Fitting a nanobody to a CYTH domain-containing protein

A glutamate on a loop of the target, a CYTH domain-containing protein, sits where the starting nanobody's first and third binding loops, CDR1 and CDR3, converge. Further glutamates line the nearby strands, making the site strongly acidic. Every structure and effect on binding described here is a computed estimate, presumably reasonable but not measured.

Target: MTNTEIEKKFLVTSTEFLKQPHTQKKLLQGYLCSEPSRTVRIRTDGMSGYITIKGETHGITRKEYEYTIPLKDAEELIQMCNEKIVKTRHYIPMGKHTYEVDVFEDKNKGLIVAEIELESETENFIKPQWLGKEVSQDSRYYNSQLTKKPYCEWTEN

Starting binder: QVQLQESGGGLVQAGGSLRLSCAASGRTRSNLAMGWFRQAPGKEREFVTAINRDGGSTNYADSVKGRFTISRDNAKNTAYLQMNSLKPEDTAVYYCAGRRRGWSDLEVAPRYWGQGTQVTVSS

Structure prediction before any mutation:
């Protein structure tokens, strides 16, 4: 049995998603390993800590393993990371799916990215008006890569 | 499509025990992270517990720690909720929930829901 996730990633063209009631979490995370073929992420939402291992992306598919770790351990492990990501994740229900819309802070301020988990690469989903260009295969938008070249350092449109 | 079906609800005396089951069926490429929510009359639905895909990590709401245990049998695609030392405050409709990715998000963004099963704890 393999642990596989399928997701698509989109730019967000407006803050209209804020108008519907929804849950949000402020996330602090860092990477112990940021190699594209194997990332090791430590994350906390202030209440719990998590370690996530992700494998290589094949199209919009990659393997994912995620475990809860003690909050204190997560805080210590994040301090070992050179670069950190701070973002607020908004969970926006849309039909049978929920968009995870990340509003980045600090060195990535101005970046807003929406993700949606799918059962197959061809599954239909609702595309709201605030959903922009698909960037699923653009590795510059991966959180692990944003630790290496933050959005504020992008010289291009 | 994934479907979740709860069973095992019923009436029980305070201090008693009950075991809920949630069977997952339908097409799936991998096991789900699974969990339980509950909704008492006139209250918002609240998180009870979750277990990751392989059963190695669990999370519990403070109100049930030490009394409730989540487990799973992946050969049967079934999650279980053993509820011990039940209190009248545990009376609610219990919903099974599931999610494929990011089991840390099961509490806030479940993808699949069951129909619910009633648990009533009499004093």
């Amino acid at each position: 049995m393999t642990n596989t996730e399928i997701e698509k990633k989109f730019l967000v063209t407006s803050t209209e998603f804020l108008k519907q009631p929804h849950t949000q979490k402020k996330l602090l995370q860092g990477y112990l390993c940021s190699e594209p073929s194997r990332t090791v992420r430590i994350r906390t939402d202030g209440m719990s800590g998590y370690i996530t291992i992700k494998g290589e992306t094949h199209g919009i598919t990659r393997k994912e393993y995620e475990y809860t770790i003690p909050l204190k351990d997560a805080e210590e492990l994040i301090q070992m990371c050179n670069e950190k990501i701070v973002k607020t994740r908004h969970y926006i229900p849309m039909g049978k799916h929920t968009y995870e819309v990340d509003v980045f802070e600090d060195k990535n301020k101005g970046l807003i990215v929406a993700e949606i988990e799918l059962e197959s690469e061809t599954e239909n989903f609702i595309k709201p008006q605030w959903l922009g260009k698909e960037v699923s295969q653009d590795s510059r938008y991966y959180n692990s890569q944003l630790t290496k070249k933050p959005y504020c350092e992008w010289t291009e449109n | 499509q994934v479907q979740l079906q709860e069973s095992g609800g019923g009436l029980v005396q305070a201090g008693g025990s009950l075991r809920l089951s949630c069977a997952a069926s339908g097409r799936t490429r991998s096991n789900l992270a699974m969990g339980w929510f509950r909704q008492a009359p006139g209250k918002e639905r609240e998180f009870v517990t979750a277990i990751n895909r392989d059963g190695g990590s669990t999370n519990y709401a403070d109100s049930v720690k030490g009394r409730f245990t989540i487990s799973r049998d992946n050969a049967k695609n079934t999650a279980y909720l053993q509820m011990n030392s039940l209190k009248p405050e545990d009376t609610a409709v219990y919903y099974c929930a599931g999610r494929r990715r990011g089991w840390s998000d099961l509490e806030v963004a479940p993808r699949y829901w069951g129909q619910g099963t009633q648990v009533t704890v009499s004093s």

Numbering runs sequentially along each chain, without an antibody scheme. Each variant mutates the best binder so far, called the parent, and is compared with it.

The first variant changes arginine 100 to aspartate and arginine 111 to leucine, both in CDR3. Predicted affinity falls far below the parent's. Both arginines form salt bridges with target Glu119, and Arg111 also reaches target Lys96, His97 and Glu123. The variant cannot be placed reliably. Adding an acid near glutamates and removing a polar network could each be responsible.

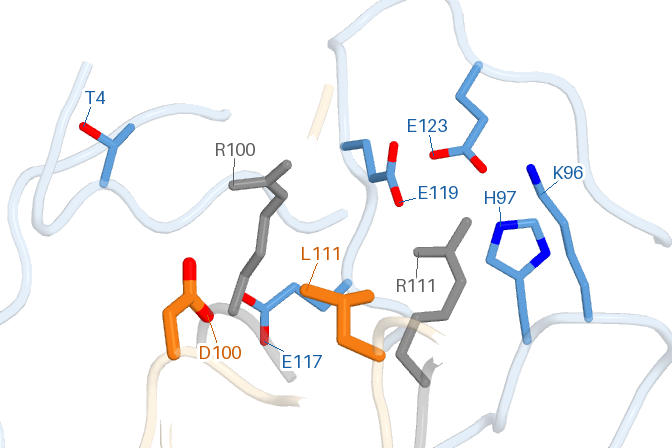
Arginine 100 to aspartate and arginine 111 to leucine near target His97, Glu119 and Glu123, with old side chains gray, new ones orange and target residues blue. The close-ups each come from a single predicted structure, whose polar contacts are dashed; the text goes by what most predictions agree on, which may be fewer bonds.

The serine 30 to threonine variant shows essentially unchanged predicted binding. This CDR1 serine only grazes target Thr2 and Thr4, and threonine only grazes target Asn3, so the extra methyl group apparently finds little to do. The parent stays.

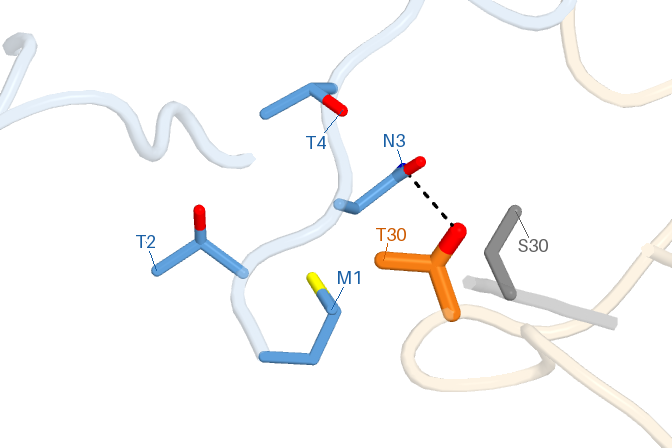
Serine 30 to threonine beside target Thr2, Asn3 and Thr4.

Mutating asparagine 31 to phenylalanine and tyrosine 112 to histidine leaves the modelled hold about as it was. Position 31 in CDR1 loses its contact with target Met1. In CDR3, histidine, another polar ring, lies against target Glu119 and hydrogen-bonds to it as tyrosine does. Neither mutation is kept.

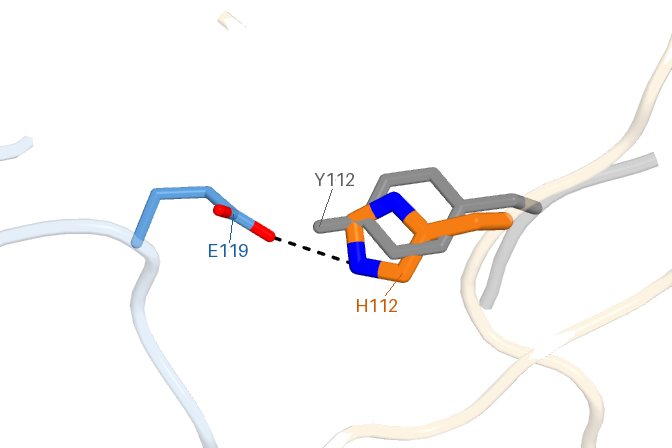
Tyrosine 112 to histidine beside target Glu119.

Predicted affinity after changing arginine 99 to histidine stands below the parent's. This CDR3 arginine pairs with target Glu100, whereas the shorter, mostly neutral histidine finds no lasting partner. Binder Asp105 also stops resting on target Tyr91. New polar contacts elsewhere apparently fail to compensate, and arginine stays.

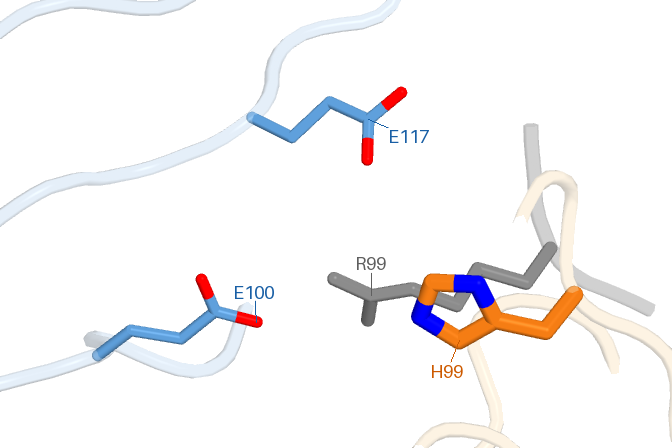
Arginine 99 to histidine near target Glu100 and Glu117.

The variant with asparagine 31 to leucine and tryptophan 103 to phenylalanine shows much the same predicted binding. Position 31 again lets go of target Met1. In CDR3, phenylalanine preserves both the packing against target Glu66 and the main-chain hydrogen bond to it, suggesting that a smaller ring suffices. The parent is retained.

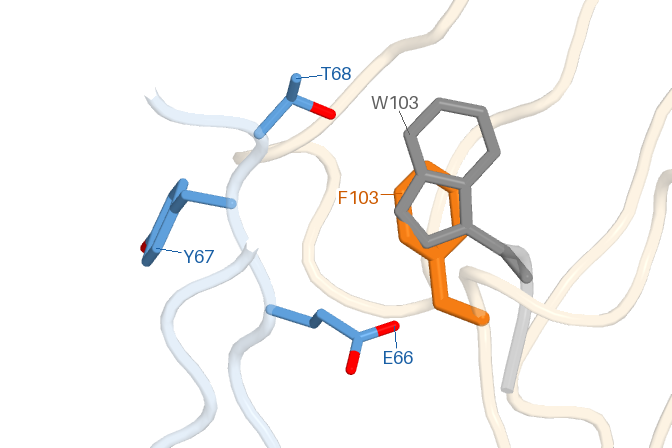
Tryptophan 103 to phenylalanine beside target Glu66, Tyr67 and Thr68.

Changing valine 108 to tyrosine tightens the modelled hold. Both side chains lie against target Thr23, Lys25 and Tyr91, so the partners of this CDR3 position do not explain the gain. It may come from a small resettling, as binder Arg99 and the backbone of binder Arg100 now engage target Glu117, and binder Ser57 bonds to the backbone of target Thr68. This variant becomes the parent.

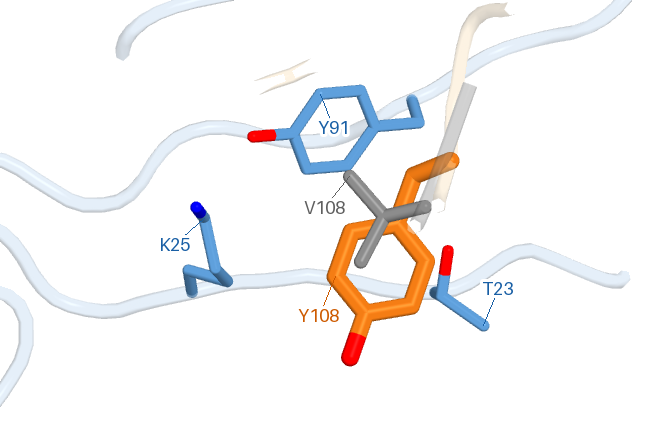
Valine 108 to tyrosine beside target Thr23, Lys25 and Tyr91.

With glycine 102 to serine and aspartate 105 to leucine, both in CDR3, expected affinity stands far below the parent's. The glycine backbone bonds to target Glu64, while the aspartate pairs with target Arg89 and hydrogen-bonds to target Tyr91. No dependable binding arrangement emerges for the variant, which is dropped. Leucine cannot make those polar contacts and serine may constrain the loop, but their effects cannot be separated.

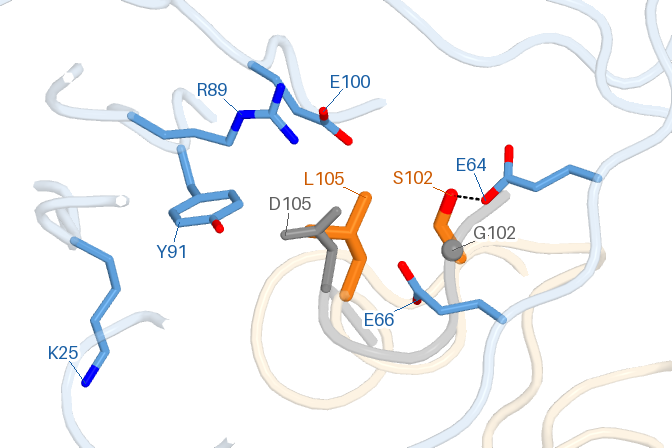
Glycine 102 to serine and aspartate 105 to leucine near target Glu64, Arg89 and Tyr91.

The arginine 100 to glycine variant shows better predicted binding and becomes the parent. The salt bridge to target Glu119 and the side-chain contact with target Glu117 disappear, but the backbone hydrogen bond to Glu117 survives. Elsewhere, binder Asp54 meets target Tyr67 and binder Arg53 loses a bond to target Glu64. Glycine may let the loop settle more comfortably. Losing this arginine's salt bridge is therefore unlikely, alone, to explain the first variant.

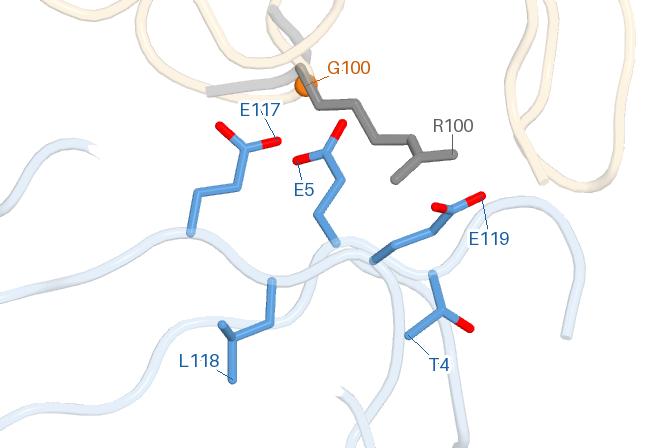
Arginine 100 to glycine near target Glu117 and Glu119.

Mutating glycine 102 to tyrosine and tyrosine 108 to aspartate leaves the predicted hold far looser. Position 102 trades its backbone bond to target Glu64 for contacts with target Lys54 and Glu66. The aspartate keeps the same neighbors and even forms a salt bridge with target Lys25. Both variants replacing Gly102 fare badly, hinting that the loop needs glycine, though each carries a second mutation. The parent stays.

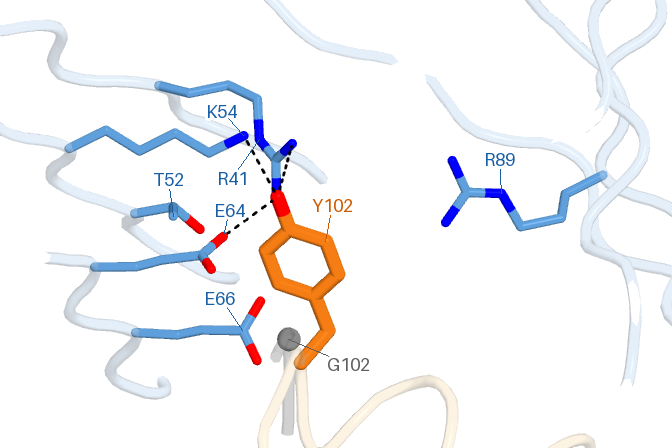
Glycine 102 to tyrosine near target Lys54, Glu64 and Glu66.

Computed affinity after changing tyrosine 112 to methionine lies below the parent's. In this parent the tyrosine only brushes target Glu117 and Glu119, and methionine likewise brushes Glu119, so the contacts explain little. The earlier tolerance of histidine suggests a preference for a polar ring. Tyrosine is retained.

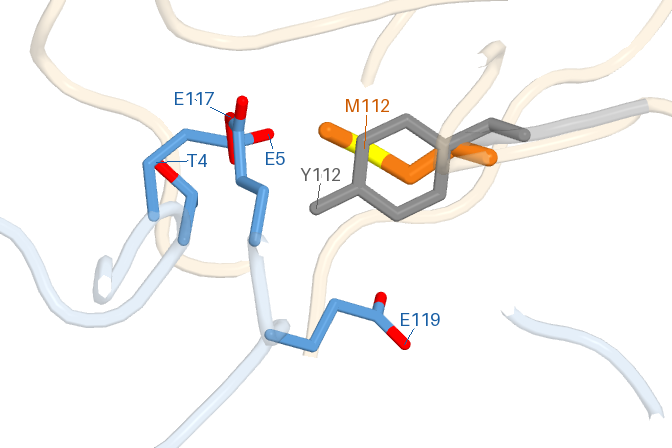
Tyrosine 112 to methionine near target Glu117 and Glu119.

The tyrosine 108 to threonine variant shows about the same predicted binding. Threonine still touches target Thr23, Lys25 and Tyr91, and adds a hydrogen bond to the lysine, while CDR1 gains contacts with target Thr2 and Thr4. Since threonine is about the size of valine, a hydroxyl group may matter more here than bulk. The parent keeps tyrosine.

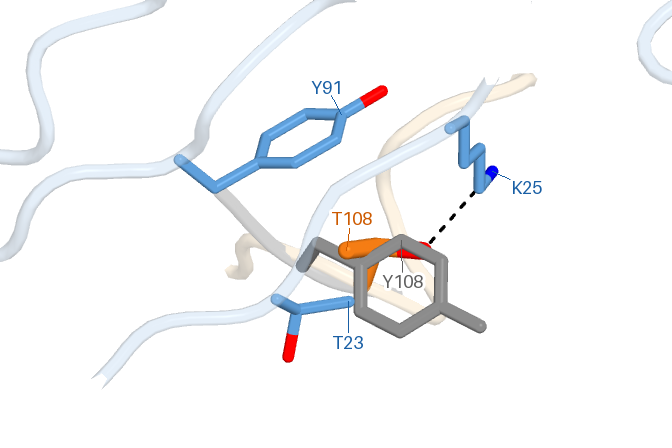
Tyrosine 108 to threonine beside target Thr23, Lys25 and Tyr91.

Changing arginine 27 to asparagine and arginine 111 to lysine loosens the modelled hold. Position 27 in CDR1 hardly reaches the target either way. Lysine keeps the salt bridge to target Glu123 and a contact with target His97, but loses arginine's packing and hydrogen bond at target Glu117. Charge alone may not replace arginine's broad, flat end group, although the other mutation could contribute. Neither is kept.

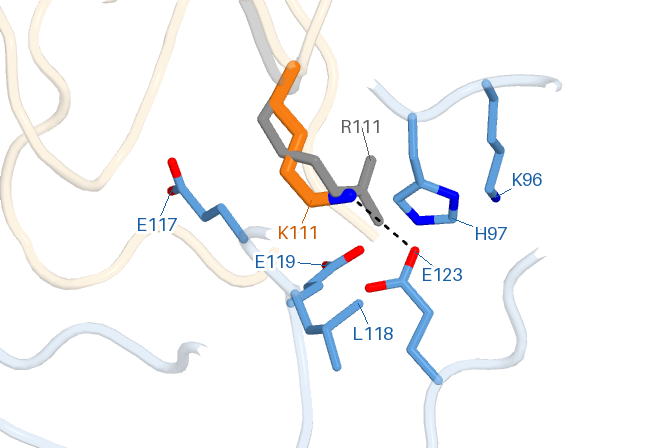
Arginine 111 to lysine near target His97, Glu117 and Glu123.

After serine 30 to arginine and leucine 32 to tyrosine, predicted affinity stands above the parent's. Neither original CDR1 residue has a stable contact in the parent. The arginine now forms salt bridges with target Glu117 and Glu119, lies along target Thr4 and Ile6, and bonds to the Thr4 backbone. The tyrosine hydrogen-bonds to target Glu119, and binder Arg29 and Asn31 pair backbone to backbone with target Thr2. Long hydrogen-bond donors plausibly suit these acids, and both mutations enter the parent with shared credit.

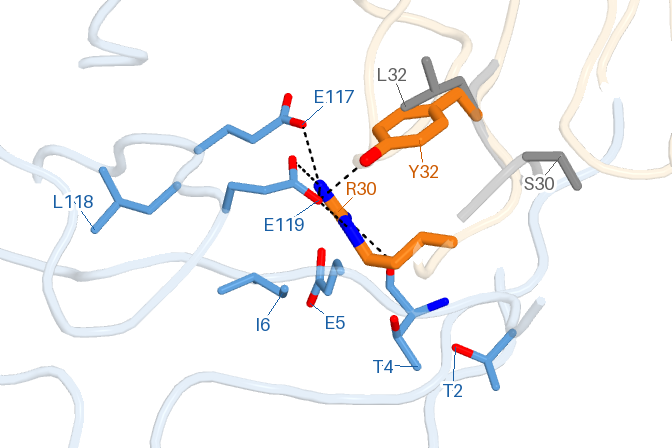
Serine 30 to arginine and leucine 32 to tyrosine near target Thr4, Glu117 and Glu119, with the old binder overlaid on the new pose.

The variant with aspartate 54 to glycine and tryptophan 103 to phenylalanine shows better predicted binding and becomes the parent. In CDR2, glycine gives up the aspartate's contacts with target Tyr67. Phenylalanine stays against target Tyr50 and Glu66 and touches Tyr67 in place of Thr68, while binder Asn59 gains hydrogen bonds to target Tyr50 and Thr68. Because phenylalanine brings no gain in its earlier pairing, removing an acid near an acidic surface may be what helps, but no variant isolates it.

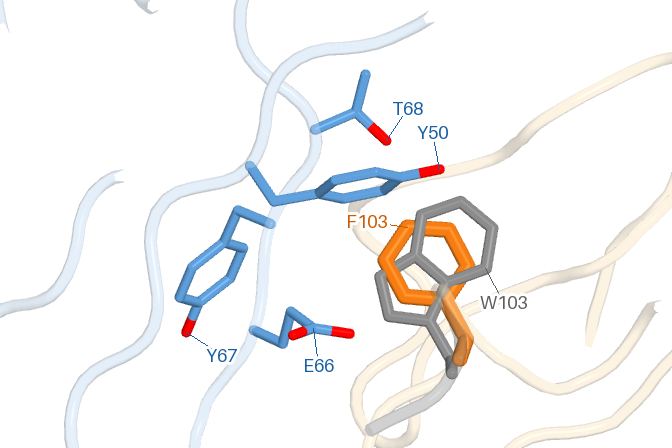
Tryptophan 103 to phenylalanine beside target Tyr50, Glu66, Tyr67 and Thr68.

Mutating tyrosine 32 to lysine and tyrosine 108 to valine leaves the expected hold far looser. Position 32 abandons target Glu119 for target Glu5 and Glu64, binder Arg30 loses its salt bridge to Glu119, and binder Arg29 loses its backbone pairing with target Thr2. Valine keeps the same partners, though it is already predicted to be weaker than tyrosine. A disturbed CDR1 probably adds to that cost, and the parent stays.

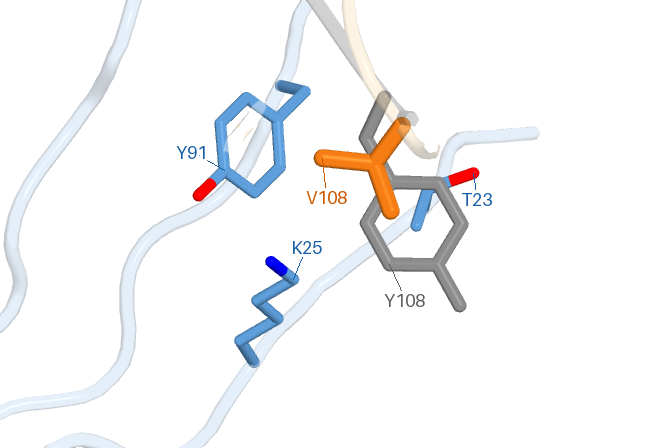
Tyrosine 108 to valine beside target Thr23, Lys25 and Tyr91.

The best design overall carries Arg30, Tyr32, Gly54, Gly100, Phe103 and Tyr108. It is predicted to bind far better than the starting binder, with a confidently modelled interface.

Final binder: QVQLQESGGGLVQAGGSLRLSCAASGRTRRNYAMGWFRQAPGKEREFVTAINRGGGSTNYADSVKGRFTISRDNAKNTAYLQMNSLKPEDTAVYYCAGRGRGFSDLEYAPRYWGQGTQVTVSS

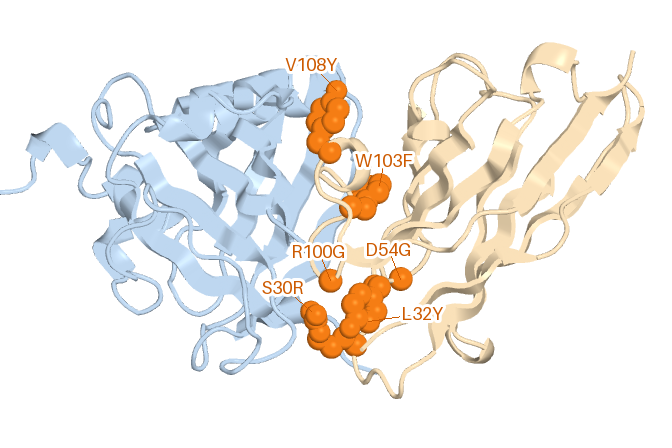
The whole final complex, with the target pale blue, the binder pale orange and side chains that differ from the start as orange spheres.

The predictions favor a binder that meets this acidic site with well-placed arginines. In CDR3, Arg99 pairs with target Glu100, and Arg111 reaches target His97, Glu117 and Glu123. Binder Arg101, never mutated, sits among target Glu5, Glu7, Glu100 and Glu115. In CDR1, Arg30 and Tyr32 together hold target Glu119. Around these anchors, the favored binder has glycine at 100 and probably at 54 and 102, an aromatic ring at 103, tyrosine or threonine at 108, and a polar ring at 112. Its Asp105 appears to suit the basic patch of target Lys25 and Arg89.

The predictions argue against histidine at binder position 99 and methionine at 112, and prefer tyrosine to valine at 108. Less certainly, because the mutations come in pairs, they disfavor acids at 100 or 108, lysine at 32, and replacement of Gly102, Asp105 or Arg111. Positive charge seems to help only where it reaches a glutamate while preserving the loops' backbone bonds to the target.